The starting design is a 65-residue minibinder that lays two helices against HybE, a [NiFe]-hydrogenase assembly chaperone from a Rhodocyclales bacterium.

Target sequence: MAVRIFAQDPSPQVEQAFRRIEAERMAGLPFCNAALRVEAVGFSLHDDQWLGALVTPWTLNLLLLPARAETWIGAPEGRRLMIAYPAGEFAFLGGEEEEIGEYLACPLFAAMAQFDDQQTARLTAHASLIALLQGSAVPAHDPGKVESPSRRRLFVPGS

Starting binder: MDFREELLEILKELLRQMMKLWNDFFENDDNDEEDWEEFYKYRQKIEKELLEVIKMFIKEEESEQ

Here is the predicted structure of the unmutated complex.
């Protein structure tokens, strides 16, 4: 497991990694939205880590990548790390790709079929980053809770 | 309150709801296939609402041009 430290905006490397994933594993799948392309959005430094968003034809994620080794806290594969932002606590999952090393991902959209164009997806990514970093005065509504104790299934899109 | 600011506050609330759903679901390791199906159903509902807010935000930006 390699941790890569980025002294500069990691967007080019993030895009390279996910364009490879698209070409090798995702192209032609029915849930991939052909109107969209891989695009890194809004990467900037927050608490000595790179925070940005990643638009792909199959998901929209927030990503964290290392800016300093001393402050990087990774998550083992399949494990989550809760990270506090002004908007609340967000669960990030550990990942690793050859071009970028270890990273953390927080899924915002698990499916992209409803996006008509890249501009809408990009604006969604930008607005989500703004909302994450600016707090809210309105108490959270409970969307409902799934309660079932008995069995577990992990779905991990190819890594 | 500005309409744009109102849309942003709704977006923040929906993001918080999505993360609470995600967080509450994964507190329990014993989720079965029906639990996953229900989780994705609720998540899809929140995602749809998020996109509707984003579309309103885009319309508001265009009307100011």
């Amino acid at each position: 497991m390699a941790v890569r430290i980025f002294a500069q905006d990691p967007s080019p490397q993030v895009e390279q990694a996910f364009r490879r994933i698209e070409a090798e594993r995702m192209a032609g799948l029915p849930f991939c939205n052909a109107a969209l392309r891989v695009e890194a959005v809004g990467f900037s430094l927050h608490d000595d880590q790179w925070l940005g968003a990643l638009v792909t034809p199959w998901t929209l994620n927030l990503l964290l990548l290392p800016a300093r080794a001393e402050t990087w806290i990774g998550a083992p594969e399949g494990r989550r790390l809760m990270i506090a932002y002004p908007a609340g606590e967000f669960a990030f999952l550990g990942g690793e790709e050859e071009e970028i090393g270890e990273y953390l991902a927080c899924p915002l959209f698990a499916a992209m079929a409803q996006f008509d164009d890249q501009q809408t997806a990009r604006l969604t990514a930008h607005a989500s980053l703004i909302a994450l970093l600016q707090g809210s005065a309105v108490p959270a509504h409970d969307p409902g809770k799934v309660e079932s104790p008995s069995r577990r299934r992990l779905f991990v899109p190819g890594s | 309150m500005d309409f744009r600011e109102e849309l942003l506050e709704i977006l923040k609330e929906l993001l918080r709801q999505m993360m609470k759903l995600w967080n509450d679901f994964f507190e329990n390791d014993d989720n079965d296939e029906e639990d996953w199906e229900e989780f994705y159903k609720y998540r899809q509902k929140i995602e749809k609402e998020l996109l509707e807010v984003i579309k309103m935000f885009i319309k508001e930006e265009e009307s100011e041009q």

The binder's first helix runs from the target's helical Ala127 and Ala131 across strand residues including Phe90, Leu108 and Arg80. Its second helix covers the target's Phe109, Phe115 and Thr124, while binder Glu47 hydrogen-bonds to the backbone of target Ala110. Every structure here, like every gain, loss or tie, is estimated by computation rather than measured. Each round makes substitutions in the binder's parent sequence, the best so far, and is compared with it.

Round 1 changes methionine 18 to tyrosine, asparagine 23 to serine and glutamate 47 to methionine, and the predicted effect is negative. The parent's residues touch target Leu108, Met82 and Phe109, respectively. The variant cannot be placed reliably, though methionine's inability to repeat glutamate's hydrogen bond may contribute.

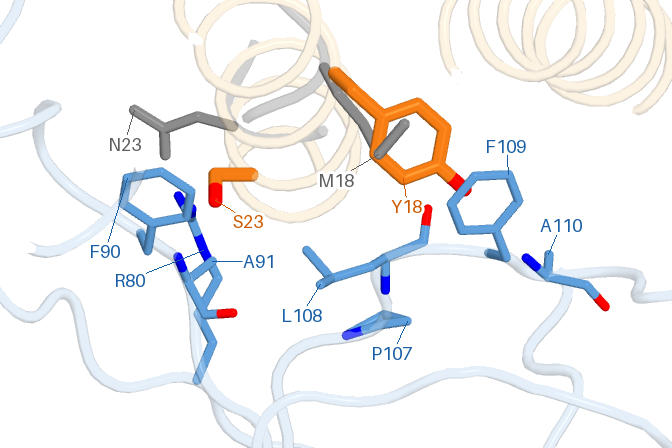
Asparagine 23 to serine and methionine 18 to tyrosine are overlaid on the parent's pose near Arg80 and Leu108, with old side chains gray, new ones orange and target residues blue. Dashes in these pictures mark polar contacts in a single prediction; some don't hold up in repeat predictions, and the text doesn't count them.

Round 2 pairs glutamate 47 to histidine with leucine 51 to lysine, for a strongly negative predicted effect. No dependable binding arrangement emerges. Leu51 normally rests on target Gln114 and Phe115, where burying a charge could be costly, but Glu47 is lost too.

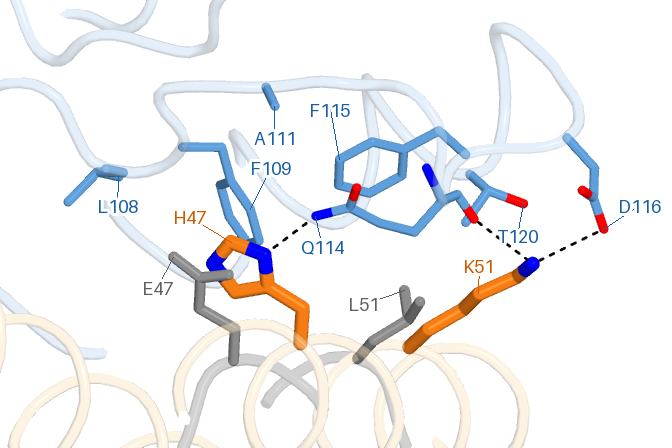
Glutamate 47 to histidine and leucine 51 to lysine appear near target Phe109, Gln114 and Phe115.

In round 3, lysine 12 to arginine, methionine 18 to leucine and phenylalanine 26 to tryptophan have a positive predicted effect. The binder shifts, with Arg12 still on target Ala131 and Leu18 on Leu108. Trp26 keeps target Arg80 and adds Leu93, so its broader ring may help, although its contribution is not isolated. All three carry forward.

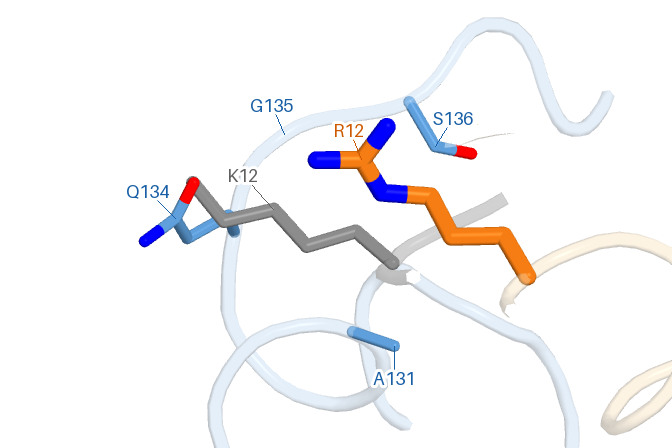
Lysine 12 to arginine is shown beside target Ala131 and Gln134.

Round 4 brings leucine 15 to arginine, phenylalanine 25 to tyrosine and lysine 55 to arginine. The predicted effect is sharply negative, and the binder's placement becomes uncertain. Positions 25 and 55 have little contact to lose, so suspicion falls on the charge replacing Leu15 against target Phe90.

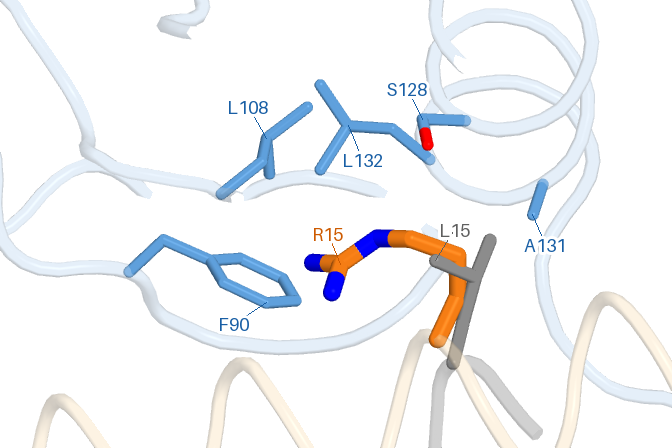
Leucine 15 to arginine is shown with target Phe90, Leu108 and Leu132.

For round 5, arginine 12 to alanine with glutamate 47 to aspartate, the predicted effect is negative. Ala12 touches target Gly135 instead of Ala131. Asp47 keeps the charge but loses both Phe109 and the hydrogen bond to Ala110 on the target, suggesting that glutamate's extra carbon provides necessary reach.

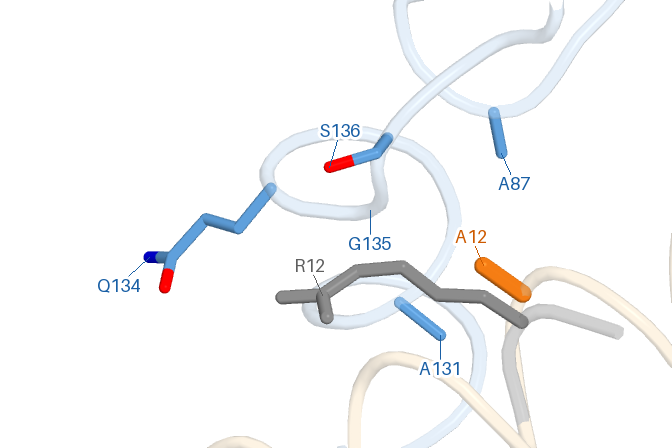
Arginine 12 to alanine appears near target Ala131 and Gly135.

Round 6 substitutes arginine 12 to lysine, leucine 15 to glutamine and arginine 16 to methionine, with a heavily negative predicted effect. The model offers no trustworthy arrangement. Lys12 already appears in the starting design, so likelier causes are a polar group facing target Phe90 and the loss of Arg16's hydrogen bond to the target's Ala87 backbone.

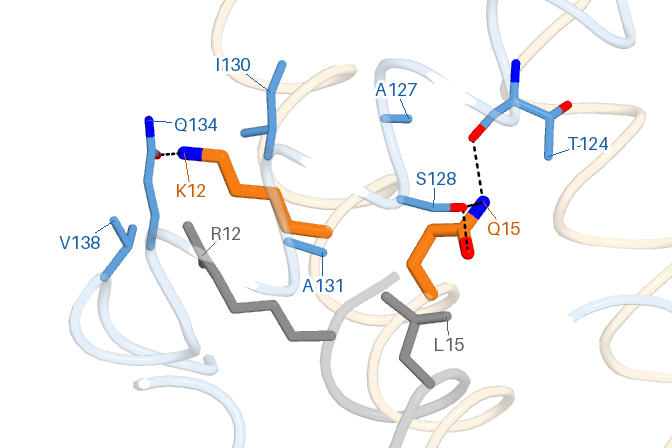
Leucine 15 to glutamine and arginine 12 to lysine are drawn near target Ser128 and Ala131.

Round 7 tries leucine 18 to phenylalanine, aspartate 24 to glutamate and leucine 50 to isoleucine. The predicted effect is neutral, so the parent sequence stays. As the binder shifts, Phe18 leaves target Leu108 and only grazes Pro107, while Ile50 retains Phe109. New packing by binder Leu11 and Leu15 may offset the losses.

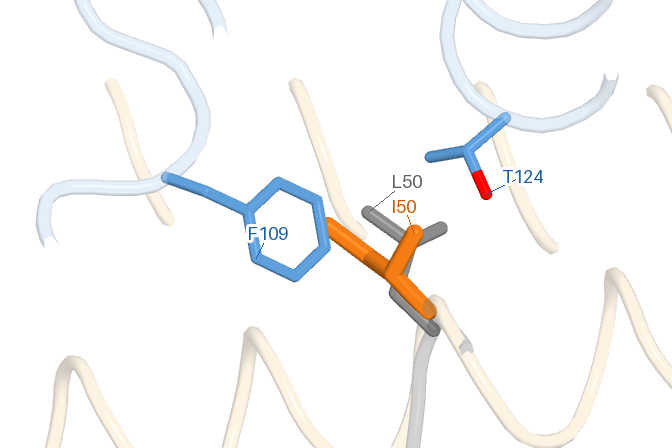
Leucine 50 to isoleucine is shown with target Phe109 and Thr124.

In round 8, arginine 12 to isoleucine, glutamate 38 to asparagine and leucine 50 to valine have a negligible predicted effect and are not kept. Ile12 rests against target Ile130 and Ala131, Val50 still reaches Phe109, and position 38 stays clear. Positions 12 and 50 seem to accept varied aliphatic side chains.

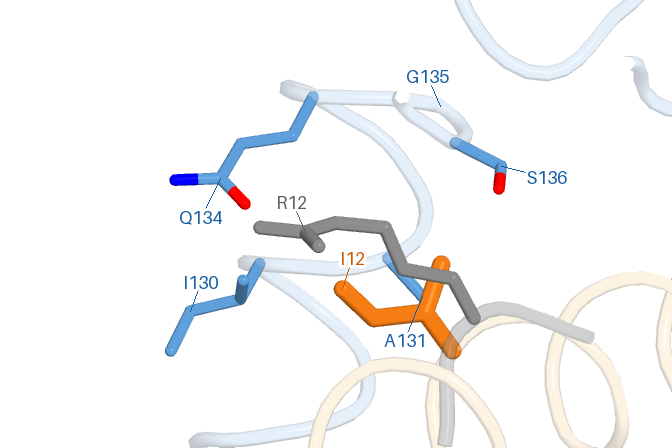
Arginine 12 to isoleucine appears beside target Ile130 and Ala131.

Round 9, glutamate 52 to aspartate with phenylalanine 57 to leucine, is also predicted to be neutral. Position 52 makes no lasting contact. Leu57 largely withdraws from target Ala127, which binder Leu11 now touches, so the ring appears dispensable.

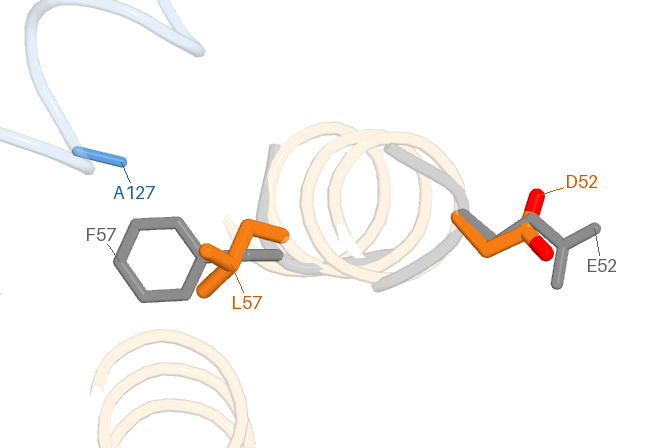
Phenylalanine 57 to leucine and glutamate 52 to aspartate are drawn with target Ala127.

Round 10 combines leucine 8 to tryptophan and leucine 15 to methionine, and the predicted effect is positive. Trp8 adds target Ala127 to Ile130 and Ala131, while Met15 adds Ser128 and Leu132 to Phe90. Small alanines plausibly leave room for a broad ring, and methionine can flex between helix and strand. The pair joins the parent sequence, sharing the credit.

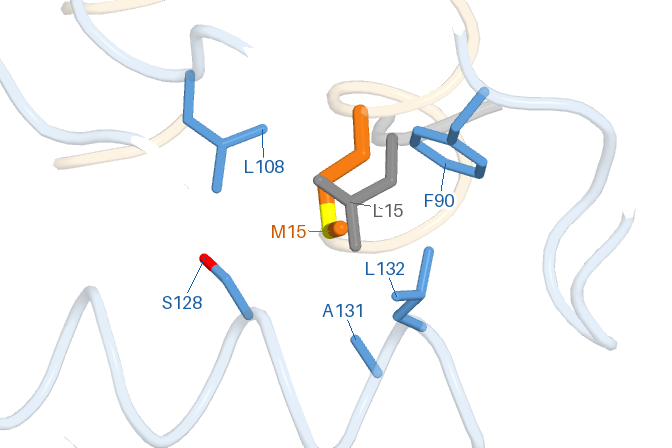
Leucine 15 to methionine is shown among target Phe90, Ser128 and Leu132.

Round 11 makes arginine 16 to glutamine, leucine 18 to glycine and lysine 48 to glutamate, giving a negative predicted effect. Gln16 preserves the hydrogen bond to target Ala87, but Gly18 loses Leu108 and Glu48 only brushes Gln114. Glycine also tends to destabilize helices, a possible further cost.

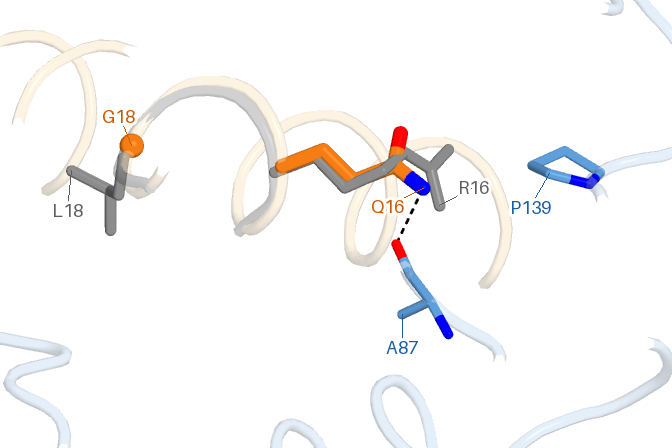
Arginine 16 to glutamine and leucine 18 to glycine are shown with target Ala87 and Pro139, the old binder overlaid on the new pose.

With aspartate 30 to leucine and leucine 51 to glutamate, round 12 has a large negative predicted effect and no well-defined complex. Asp30 sits in a loop without steady target contact. Both charges have now accompanied steep declines at position 51, suggesting that target Phe115 favors a nonpolar neighbor.

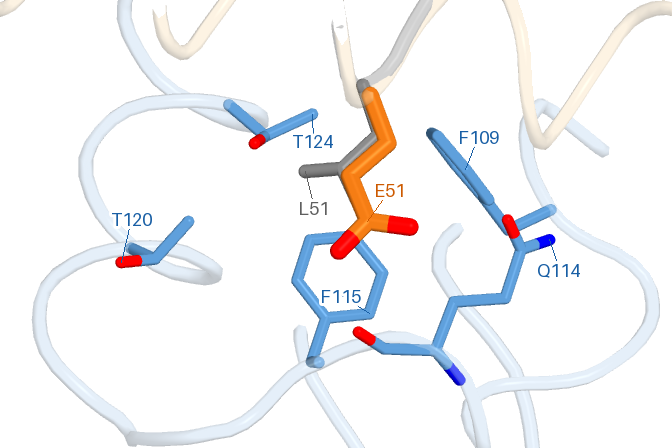
Leucine 51 to glutamate is overlaid on the parent's pose near target Gln114 and Phe115.

Round 13 tests glutamine 17 to glutamate and isoleucine 54 to valine. The predicted effect is neutral, and neither is adopted. Glu17 merely skims target Arg152, and the smaller Val54 keeps isoleucine's contacts with target Leu123 and Thr124.

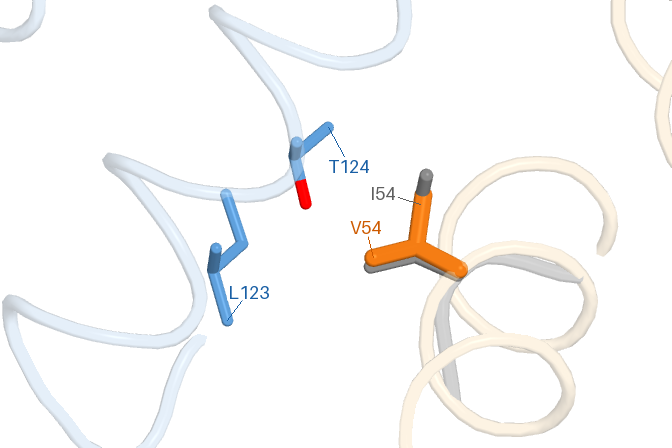
Isoleucine 54 to valine appears beside target Leu123 and Thr124, the old binder overlaid on the new pose.

In round 14, arginine 16 to methionine and glutamate 47 to lysine produce a strongly negative predicted effect. The binder has no reliable placement. Both original side chains hydrogen-bond to the target's backbone, at Ala87 and Ala110, so two anchors are probably lost together.

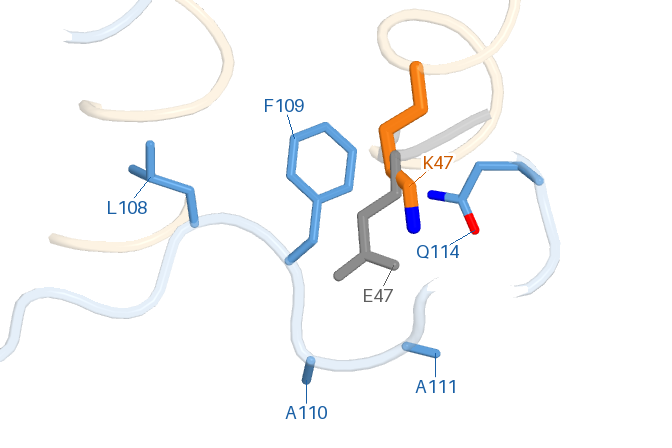
Glutamate 47 to lysine is shown near target Phe109 and Ala110.

Round 15 introduces leucine 50 to methionine, isoleucine 54 to valine and serine 63 to alanine. The predicted effect is positive, and all three are retained. Met50 and Val54 keep their predecessors' partners, and Ala63 has none. Binder Trp22 gains target Ala91 and binder Arg43 trades a backbone hydrogen bond for packing on Ala110, but the contacts do not clearly explain the improvement.

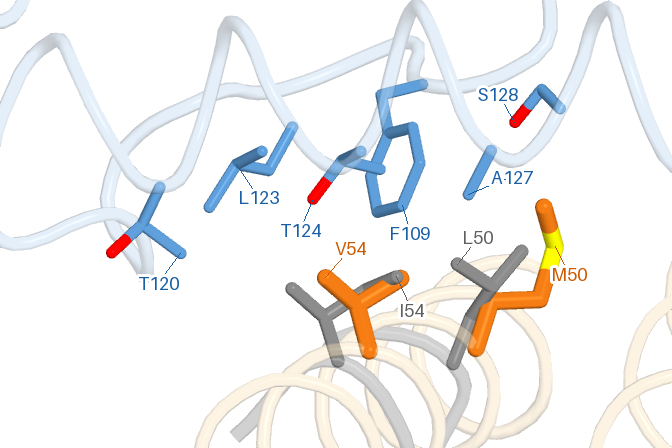
Isoleucine 54 to valine and leucine 50 to methionine appear with target Phe109, Leu123 and Thr124.

For methionine 15 to serine with arginine 16 to tyrosine, in round 16, the predicted effect is negative. Ser15 hydrogen-bonds to target Ser128 but gives up Phe90 and Leu132. Tyr16 reaches Phe90 but loses the bond to Ala87. The shifted binder forms other hydrogen bonds, apparently without making up for these losses.

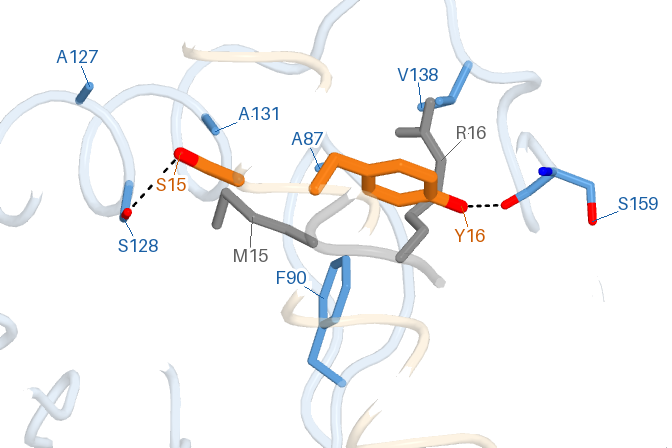
Methionine 15 to serine and arginine 16 to tyrosine are drawn near target Ala87, Phe90 and Ser128.

Round 17 changes tryptophan 22 to leucine, glutamate 27 to aspartate and valine 53 to threonine, with a positive predicted effect. Leu22 surrenders most of tryptophan's packing on target Ala91, Leu93 and Pro107, and Thr53 makes no steady contact. Asp27 forms a salt bridge with target Arg80, which glutamate scarcely met, and this may outweigh the lost packing. All three enter the parent sequence.

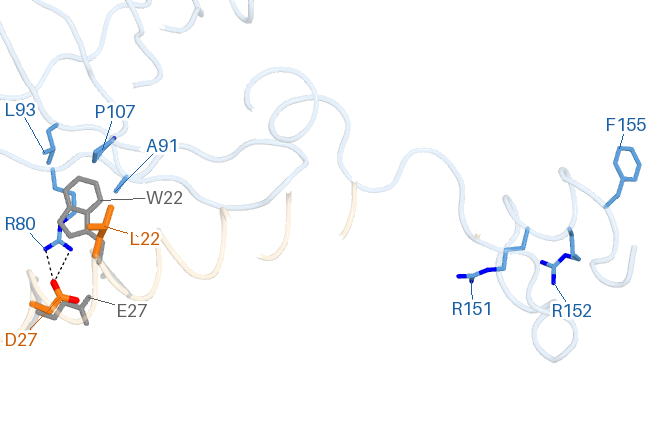
Tryptophan 22 to leucine and glutamate 27 to aspartate appear with target Arg80, Leu93 and Pro107.

Round 18 tries aspartate 24 to histidine, glutamate 49 to aspartate and methionine 56 to alanine, and the predicted effect is neutral. None engages the target steadily before or after, and the parent sequence stands.

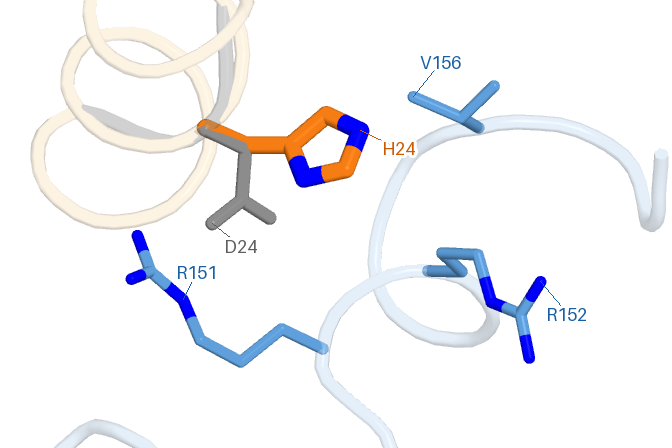
Aspartate 24 to histidine is shown with target Arg151 and Arg152, the old binder overlaid on the new pose.

The best design is the one from round 17, which accumulates the substitutions of rounds 3, 10, 15 and 17. It is predicted to be far better than the start, with a confidently modelled interface.

Final binder: MDFREELWEILRELMRQLMKLLNDFWDNDDNDEEDWEEFYKYRQKIEKEMLETVKMFIKEEEAEQ

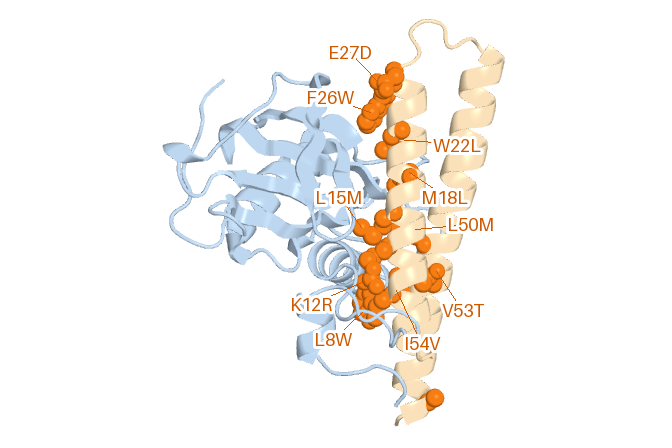
The final complex shows the target in pale blue and the binder in pale orange, with side chains that differ from the start as orange spheres.

The predictions favor a nonpolar center with polar anchors around it, although no substitution was tested alone. On the binder's first helix, they favor Trp8 and Leu11 over target Ala127 and Ala131, Met15 and Met19 against Phe90, Leu18 on Leu108, and Trp26 across Arg80 and Leu93. On the second, they favor aliphatic side chains at position 50 against target Phe109, 51 against Phe115, and 54 and 58 against Leu123. The favored anchors are binder Arg16 and Glu47, bonded to the target's backbone at Ala87 and Ala110, and Asp27, paired with target Arg80. Binder position 12 is more permissive, and position 22 need not be aromatic. The predictions argue against polar or charged residues at 15, a charge at 51, glycine at 18, and replacing Arg16 or Glu47, even when the latter becomes aspartate.